Mutating a minibinder against a polyketide cyclase

The target is a polyketide cyclase from Actinomycetes, possibly one domain of it.

Target sequence: MKYQVDVEATVEADVQAVWWAWSDFDRFAEWDPREEESKLDGPFEVGSTGWSKQRGYGRNRITLTAVAEGERWEATTPLPGGRLVIDHRMTDVGDGRVRLAKTYTAHGPLSVAFRLYYARRIRREIGPSFAALAAEARRLAAVAQ

Starting binder: VSEALLEILRLMGFDVSDPEEALRRFAERADVSSLEEGERLLEEFRREAGDTRERILAFFREN

Backbone model:
């Protein structure tokens, strides 16, 4: 059994600067209002492991299971009886804008908890996080000039 | 609604005093299209969770 939550928004940012912000895993708590603490124990590459602690959630061990620079990355967390997969995507849509997207896929019996509780929370909270990512990307682009 | 499915609904935090209403509320909350789909989802959960269903349900209520 599984359950999937798709969220997206188009924001004003340079796609490469979005990649700089999202691939700098250890700095998520500096700009993302949902993030309390994050650490990757190696390079931003497939197979690297780390952890993330988000406000109102437990600490989660993560593994990077896909990395395509400037396009997407995927983090996978084991759950009792299954796993949670979070796919992060960015698409340059022109005119200084980027479509940000995340797909949360809960596998196993805990997917029912996503149906009942976590999907609504994610949909409520993701807009502010995407806006914060866009703001950090714009800051990074300005610094790189 | 079977007694096993009602116990699962109770552990998920639903009021099970009216079994059909409990299933209807679950189906609505789980965003499934029918009572039959809601019941099928609960049977799938029971089968996949097995002996660990109480731990799994408690995990998400606490997080």
């Amino acid at each position: 059994m599984k359950y999937q939550v798709d969220v997206e928004a188009t924001v004003e940012a340079d796609v490469q600067a979005v990649w700089w912000a999202w691939s700098d895993f250890d700095r998520f708590a500096e700009w993302d209002p949902r993030e309390e603490e994050s650490k990757l124990d190696g390079p931003f590459e497939v197979g690297s492991t780390g952890w993330s602690k988000q406000r109102g959630y437990g600490r989660n061990r993560i593994t990077l299971t896909a990395v395509a620079e400037g396009e997407r990355w995927e983090a996978t967390t084991p759950l009792p009886g299954g796993r949670l997969v979070i796919d992060h995507r960015m698409t340059d849509v022109g005119d200084g804008r980027v479509r940000l997207a995340k797909t949360y896929t809960a596998h196993g019996p805990l997917s029912v908890a996503f149906r009942l509780y976590y999907a609504r929370r994610i949909r409520r909270e993701i807009g502010p996080s995407f806006a914060a990512l866009a703001a950090e990307a714009r800051r990074l682009a300005a610094v790189a000039q | 609604v079977s007694e096993a499915l009602l116990e699962i609904l109770r552990l998920m935090g639903f009021d099970v005093s009216d079994p059909e209403e409990a299933l209807r509320r679950f189906a609505e909350r789980a965003d499934v299209s029918s009572l039959e789909e809601g019941e099928r989802l609960l049977e799938e959960f029971r089968r996949e969770a097995g002996d660990t269903r109480e731990r799994i349900l408690a995990f998400f209520r606490e997080n």

Every structure and outcome here comes from computation, not from laboratory measurement.

1. The first candidate is p.Ala30Gln + p.Glu48Val. Binder Ala30, in helix 2, rests against target Arg115 and makes a backbone hydrogen bond to it; Glu48, in helix 3, touches target Pro109 and hydrogen-bonds to the backbone of Met1. Predicted affinity falls sharply. No reliable complex emerges, perhaps because glutamine crowds a site that suits alanine. The starting binder remains the working design.

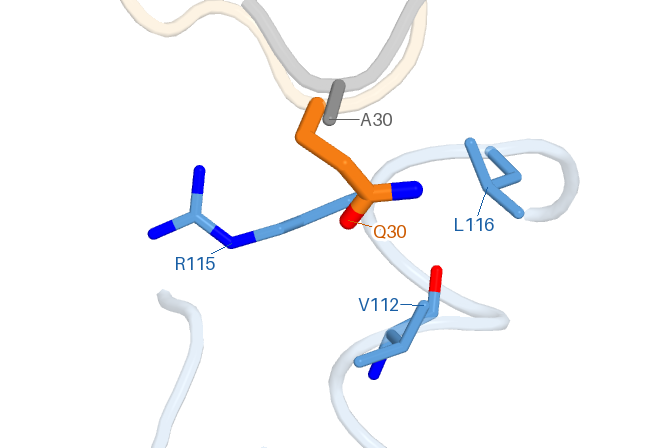
p.Ala30Gln near target Val112, Arg115 and Leu116, with the old side chain gray, the new one orange and target residues blue. Here and below, any dashes link polar atoms that lie close in one sampled model; only those that persist from model to model count as bonds in the text.

2. In p.Arg29Glu + p.Phe45Ile, the binder's arginine contacts target Leu116 and lies near the like-charged Arg120, while its phenylalanine touches target Met1, Pro109 and Val112. Predicted binding is much weaker. The binder docks differently, with Glu29 forming a salt bridge to target Arg34 and Ile45 meeting Ala113 and Leu116. The new contacts apparently cannot replace the original fit.

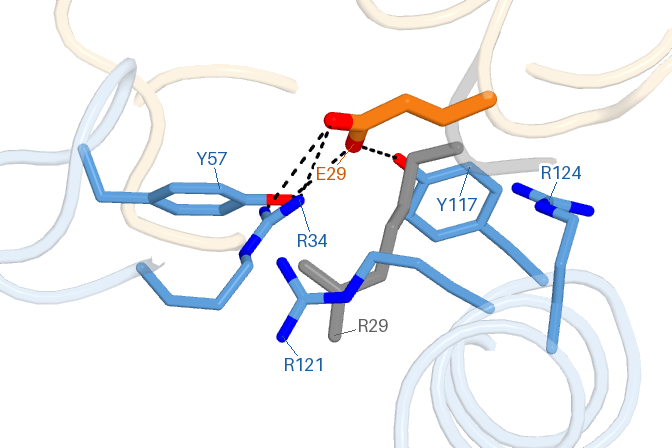
p.Arg29Glu with target Arg34, Tyr57, Tyr117, Arg121 and Arg124.

3. Both mutations in p.Glu54Pro + p.Phe60Ile lie in helix 4. Glu54 has no persistent target contact, whereas Phe60 touches target Leu110, Ala113 and Tyr118. The pair is predicted to be advantageous and enters the working design. Ile60 keeps only Ala113 and Pro54 stays off the interface, but binder Arg29 gains target Tyr117 and binder Arg55 gains target Pro80. A small repositioning may be responsible; neither mutation can be credited alone.

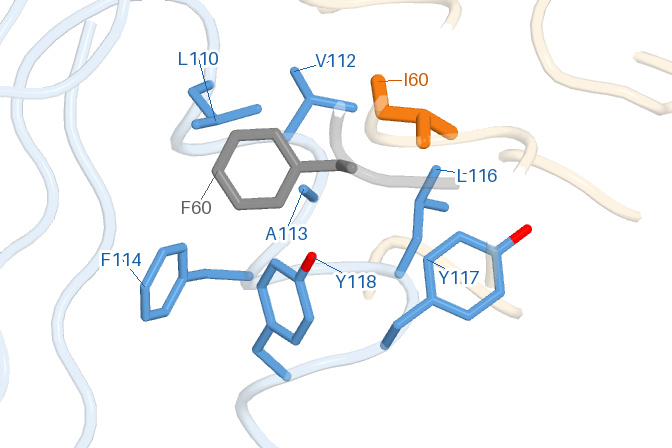
p.Phe60Ile among target Leu110, Ala113, Tyr117 and Tyr118.

4. Next, p.Leu41Asn + p.Glu48Leu alters helix 3, where Leu41 touches target Met1 and Arg115 and Glu48 hydrogen-bonds to the Met1 backbone. This is expected to hurt badly. The complex cannot be placed with confidence, possibly because polar asparagine is a poor substitute for leucine's hydrophobic packing.

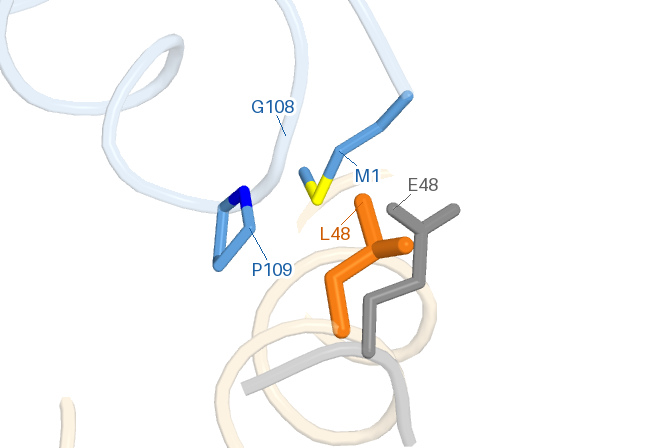
p.Glu48Leu beside target Met1, Gly108 and Pro109.

5. Candidate p.Phe45Ala + p.Asn63Phe removes the ring lying against target Met1, Pro109 and Val112, and replaces the terminal asparagine, which touches target Tyr117 and hydrogen-bonds to Tyr118. Predicted affinity falls steeply. Ala45 no longer reaches Val112, and Phe63 trades both tyrosines for target Tyr57. An underfilled hydrophobic patch and a lost hydrogen bond could each contribute.

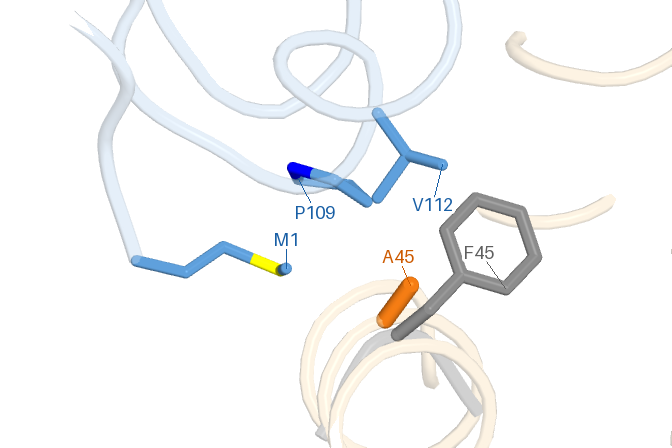
p.Phe45Ala facing target Met1, Pro109 and Val112.

6. Two charges are reversed in p.Arg29Glu + p.Arg40Glu. Binder Arg29 now touches target Leu116 and Tyr117 and makes a backbone hydrogen bond to Arg120; Arg40, in helix 3, has no regular target partner. The combination is predicted to be highly damaging. Its docking is uncertain, suggesting that any attraction to Arg120 fails to repay what the arginines supplied.

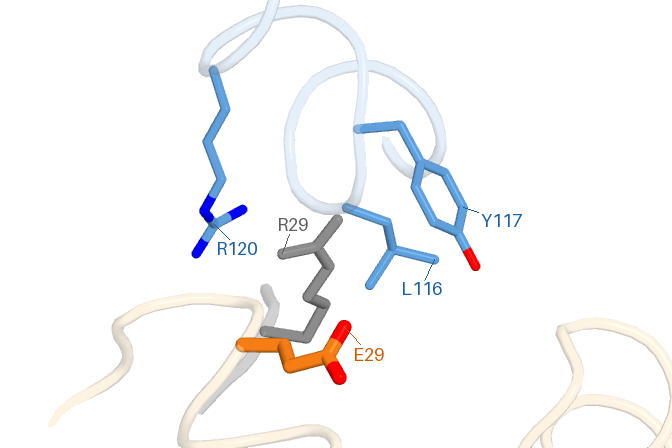
p.Arg29Glu near target Leu116, Tyr117 and Arg120.

7. With p.Arg29Glu + p.Ile60Pro, the same reversal beside target Arg120 accompanies replacement of the isoleucine touching target Ala113. Predicted binding is far weaker, and no dependable arrangement is found. Proline lacks a backbone amide hydrogen and may disrupt the end of helix 4.

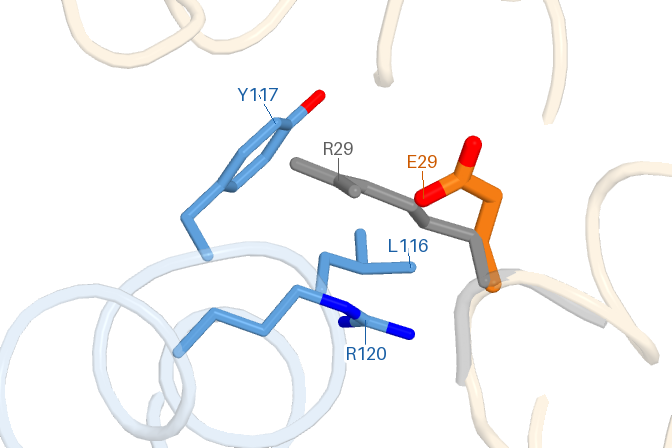
p.Arg29Glu shown against target Leu116, Tyr117 and Arg120.

8. Candidate p.Phe26Leu + p.Ala30His changes helix 2, where Phe26 lies on target Val112 and Leu116 and Ala30 abuts Arg115. A large drop in predicted affinity follows. Without a trustworthy complex the cause is uncertain, but leucine may cover too little of the hydrophobic surface, and histidine may be too bulky beside Arg115.

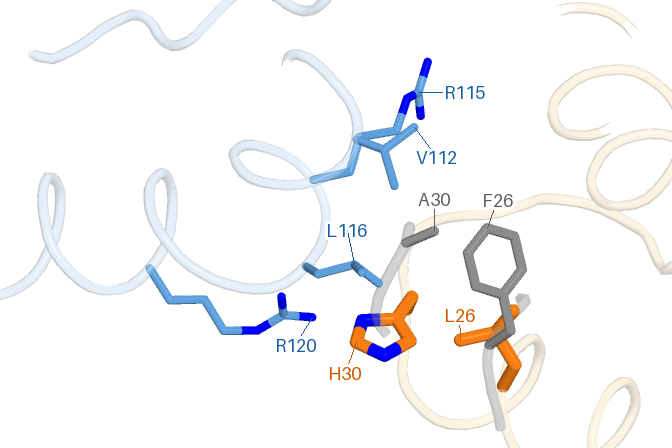
p.Phe26Leu and p.Ala30His with target Val112, Arg115, Leu116 and Arg120.

9. In p.Arg29Glu + p.Asn63Gln, the arginine against target Leu116 and Tyr117 is replaced, and the amide bonded to target Tyr118 is lengthened. The pair is expected to hurt severely, and it yields no credible docking. Glu29 has now fared poorly with several different partners, which casts suspicion on it without isolating it.

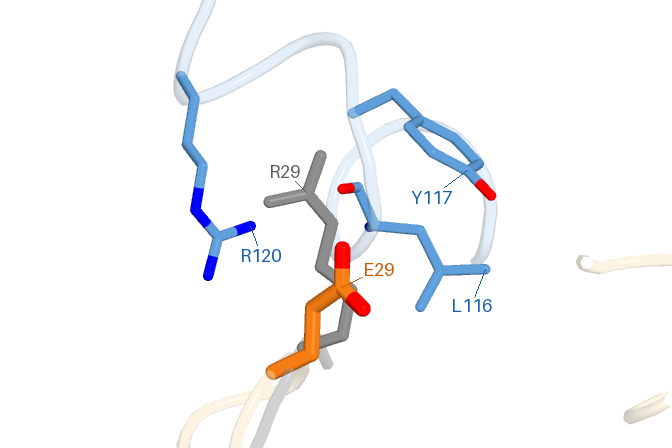
p.Arg29Glu alongside target Leu116, Tyr117 and Arg120.

10. For p.Met12Phe + p.Glu48Lys, the old methionine in helix 1 only grazes target Val112 and Tyr117, and the glutamate hydrogen-bonds to the target Met1 backbone. Predicted affinity falls. Phe12 packs against target Val112, Ala113 and Leu116, but Lys48 touches Met1 without the hydrogen bond, and binder Asn63 loses its bond to target Tyr118. The extra packing may not offset these losses.

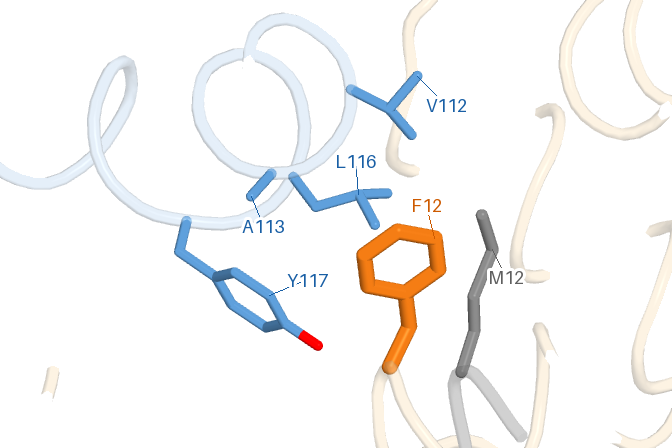
p.Met12Phe with target Val112, Ala113, Leu116 and Tyr117.

11. Candidate p.Glu48Arg + p.Ile56Pro replaces the glutamate at target Met1 and a helix 4 isoleucine nestled against target Pro80, Pro109 and Leu110. It is predicted to be very damaging, with no well-defined complex. Proline here probably both distorts the helix and gives up hydrophobic contact.

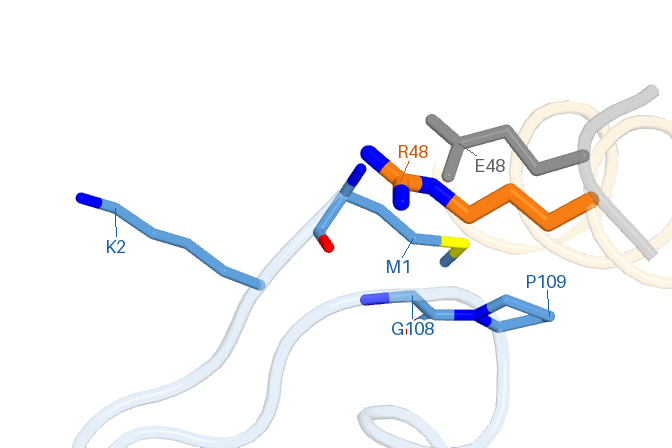
p.Glu48Arg near target Met1, Lys2 and Pro109.

12. The mutations p.Glu44Tyr + p.Glu48Met remove two helix 3 glutamates, each hydrogen-bonded to the backbone of target Met1. Predicted binding weakens greatly. No convincing bound structure appears; the target's charged amino terminus may prefer at least one acidic neighbor.

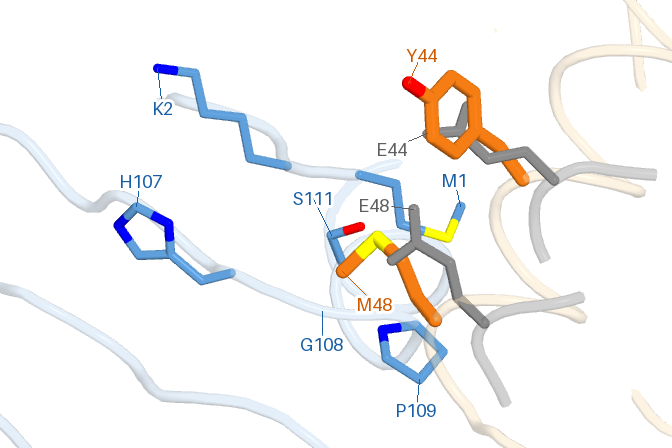
p.Glu44Tyr and p.Glu48Met around target Met1, Lys2, His107 and Pro109.

13. In p.Thr52Glu + p.Ile60Phe, both in helix 4, Thr52 brushes target Gly81 and Pro109, and Ile60 touches only Ala113. Predicted affinity rises, and this candidate becomes the working design. Glu52 makes no lasting contact, while the restored Phe60 reaches target Leu110, Ala113, Phe114, Tyr117 and Tyr118. Binder Asp31 gains a backbone hydrogen bond to target Arg115, and binder Arg29 leaves target Tyr117. The ring plausibly fills its site better, but the opposite swap also accompanied a gain in candidate 3, so the partner mutations may matter.

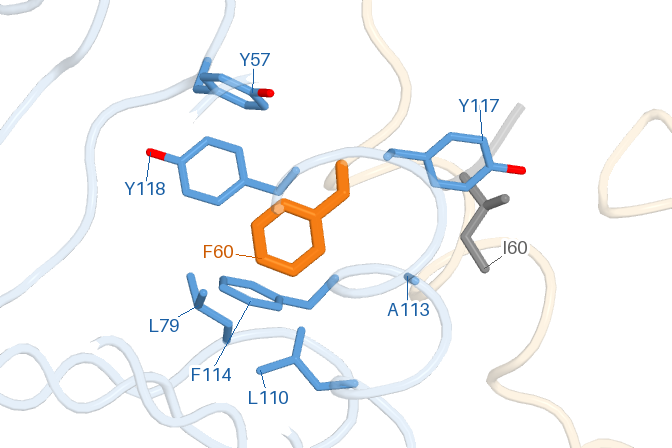
p.Ile60Phe among target Leu110, Ala113, Phe114, Tyr117 and Tyr118.

14. Candidate p.Ala30Leu + p.Phe45Leu enlarges the residue whose backbone bonds to target Arg115 and trims the one covering target Pro109 and Val112. Predicted affinity plunges, and the binder's placement becomes unreliable. As with earlier mutations at these positions, crowding at 30 or loss of the ring at 45 could be responsible.

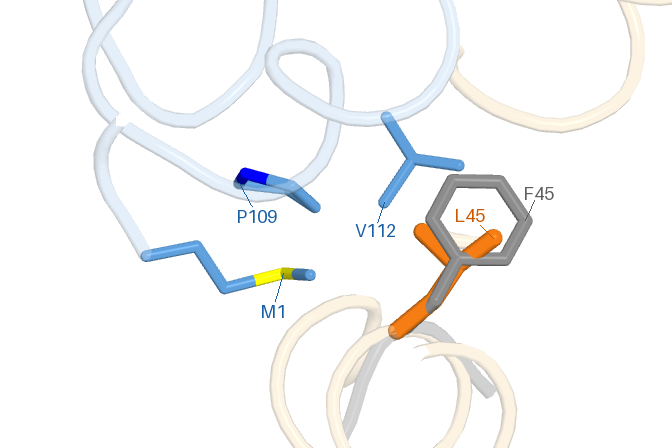
p.Phe45Leu beside target Met1, Pro109 and Val112.

15. In p.Met12Phe + p.Arg61Phe, Met12 touches target Leu116 and makes a backbone hydrogen bond to Tyr117, while Arg61, in helix 4, also bonds to and leans on that tyrosine. The change is expected to hurt. Phe12 packs on target Val112 and Leu116, but Phe61 makes no stable contact. Losing both links to Tyr117 may outweigh the added hydrophobic surface.

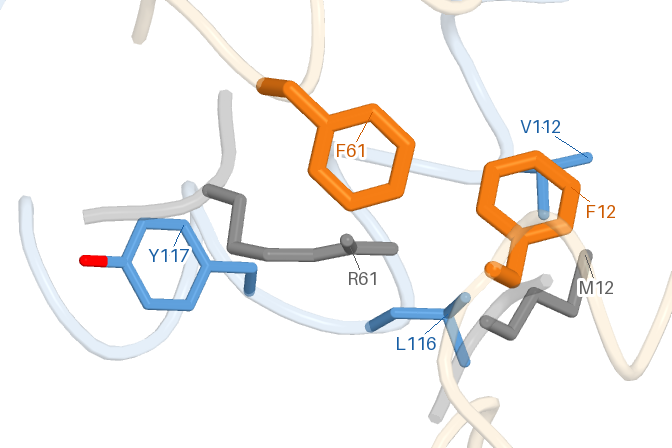
p.Met12Phe and p.Arg61Phe with target Val112, Leu116 and Tyr117.

16. The pair p.Arg29Trp + p.Arg61Pro replaces one arginine close to target Arg120 and another bonded to target Tyr117. Predicted binding is much weaker, with no clear docking. Any relief of charge repulsion may be overwhelmed by tryptophan's bulk or by proline's effect on helix 4.

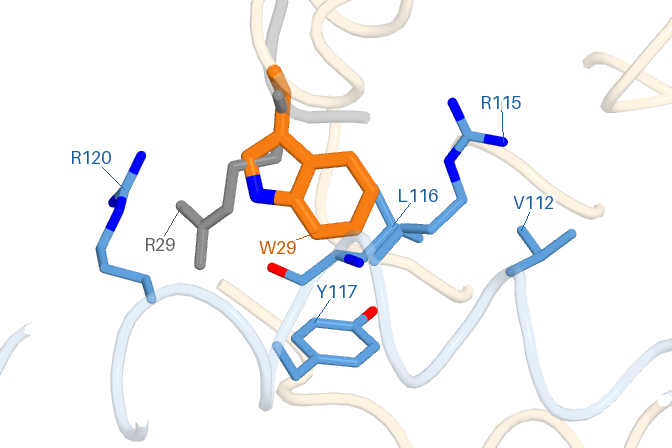
p.Arg29Trp near target Arg115, Leu116, Tyr117 and Arg120.

17. Candidate p.Glu48Ser + p.Phe59Leu shortens two side chains. Glu48 now simply touches target Met1 and Pro109, and Phe59, in helix 4, touches target Asn60, Leu79 and Pro80. The pair is predicted to be tolerated, with essentially no change, and is not carried forward. Ser48 keeps both neighbors, and Leu59 settles against target Pro80 and Leu110. Neither original side chain appears essential in this design.

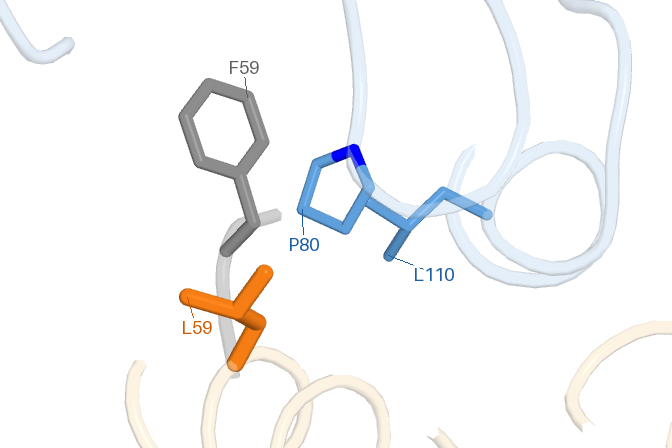
p.Phe59Leu with target Pro80 and Leu110.

18. In p.Gly38Ala + p.Arg53Val, neither Gly38 in helix 3 nor Arg53 in helix 4 maintains contact with the target. Predicted affinity rises, and both mutations join the working design. The new residues also stay off the interface. Elsewhere, binder Ala30 regains packing on target Arg115 and binder Asn63 meets target Tyr57, while hydrogen bonds to target Tyr3 and Tyr117 disappear. These contacts do not clearly explain the gain, though alanine may stabilize the helix better than glycine.

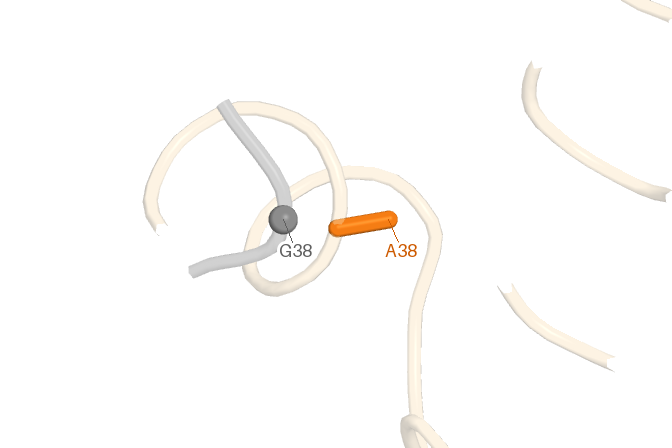
p.Gly38Ala, with no target residue close enough to be drawn.

Candidate 18 is the best design overall, with predicted binding far stronger than at the start and a confidently modelled interface. Its net mutations are p.Gly38Ala + p.Thr52Glu + p.Arg53Val + p.Glu54Pro.

Final binder: VSEALLEILRLMGFDVSDPEEALRRFAERADVSSLEEAERLLEEFRREAGDEVPRILAFFREN

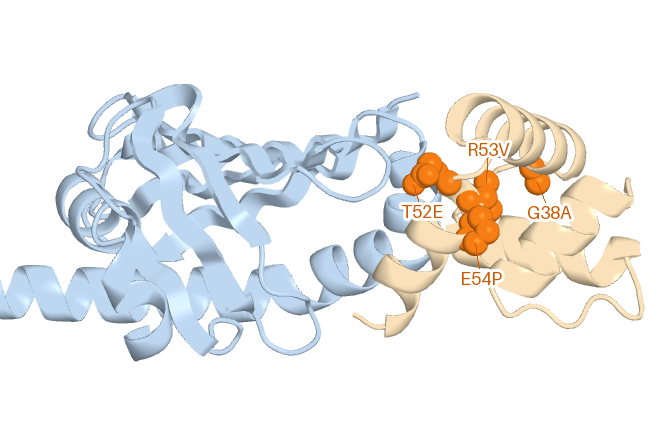
The final complex, with the target pale blue, the binder pale orange and side chains that differ from the start as orange spheres.

The predictions favor a binder that covers the target's Pro109 to Tyr118 helical segment with hydrophobic side chains. Binder Met12, Phe14 and Phe26 gather around target Leu116; Leu41 and Phe45 cover target Val112; Ile56 meets target Pro80, Pro109 and Leu110; and Phe60 sits among target Leu110, Ala113, Phe114, Tyr117 and Tyr118. Position 30 seems to need a small residue, with the backbone at 30 and 31 bonding to target Arg115. At the rim, the predictions favor keeping Arg29 despite nearby target Arg120, Arg61 against target Tyr117, polar Asn63, and an acidic residue near target Met1. Serine at 48 and leucine at 59 are acceptable together.

The predictions disfavor shrinking Phe26 or Phe45, enlarging Ala30, making Leu41 polar, and placing phenylalanine at 12, glutamate at 29 or proline at 56, 60 or 61. Because mutations came in pairs, each of these preferences is an inference. All the net changes lie at positions without sustained target contact, so the favored approach is to preserve the hydrophobic face and adjust the helices that support it.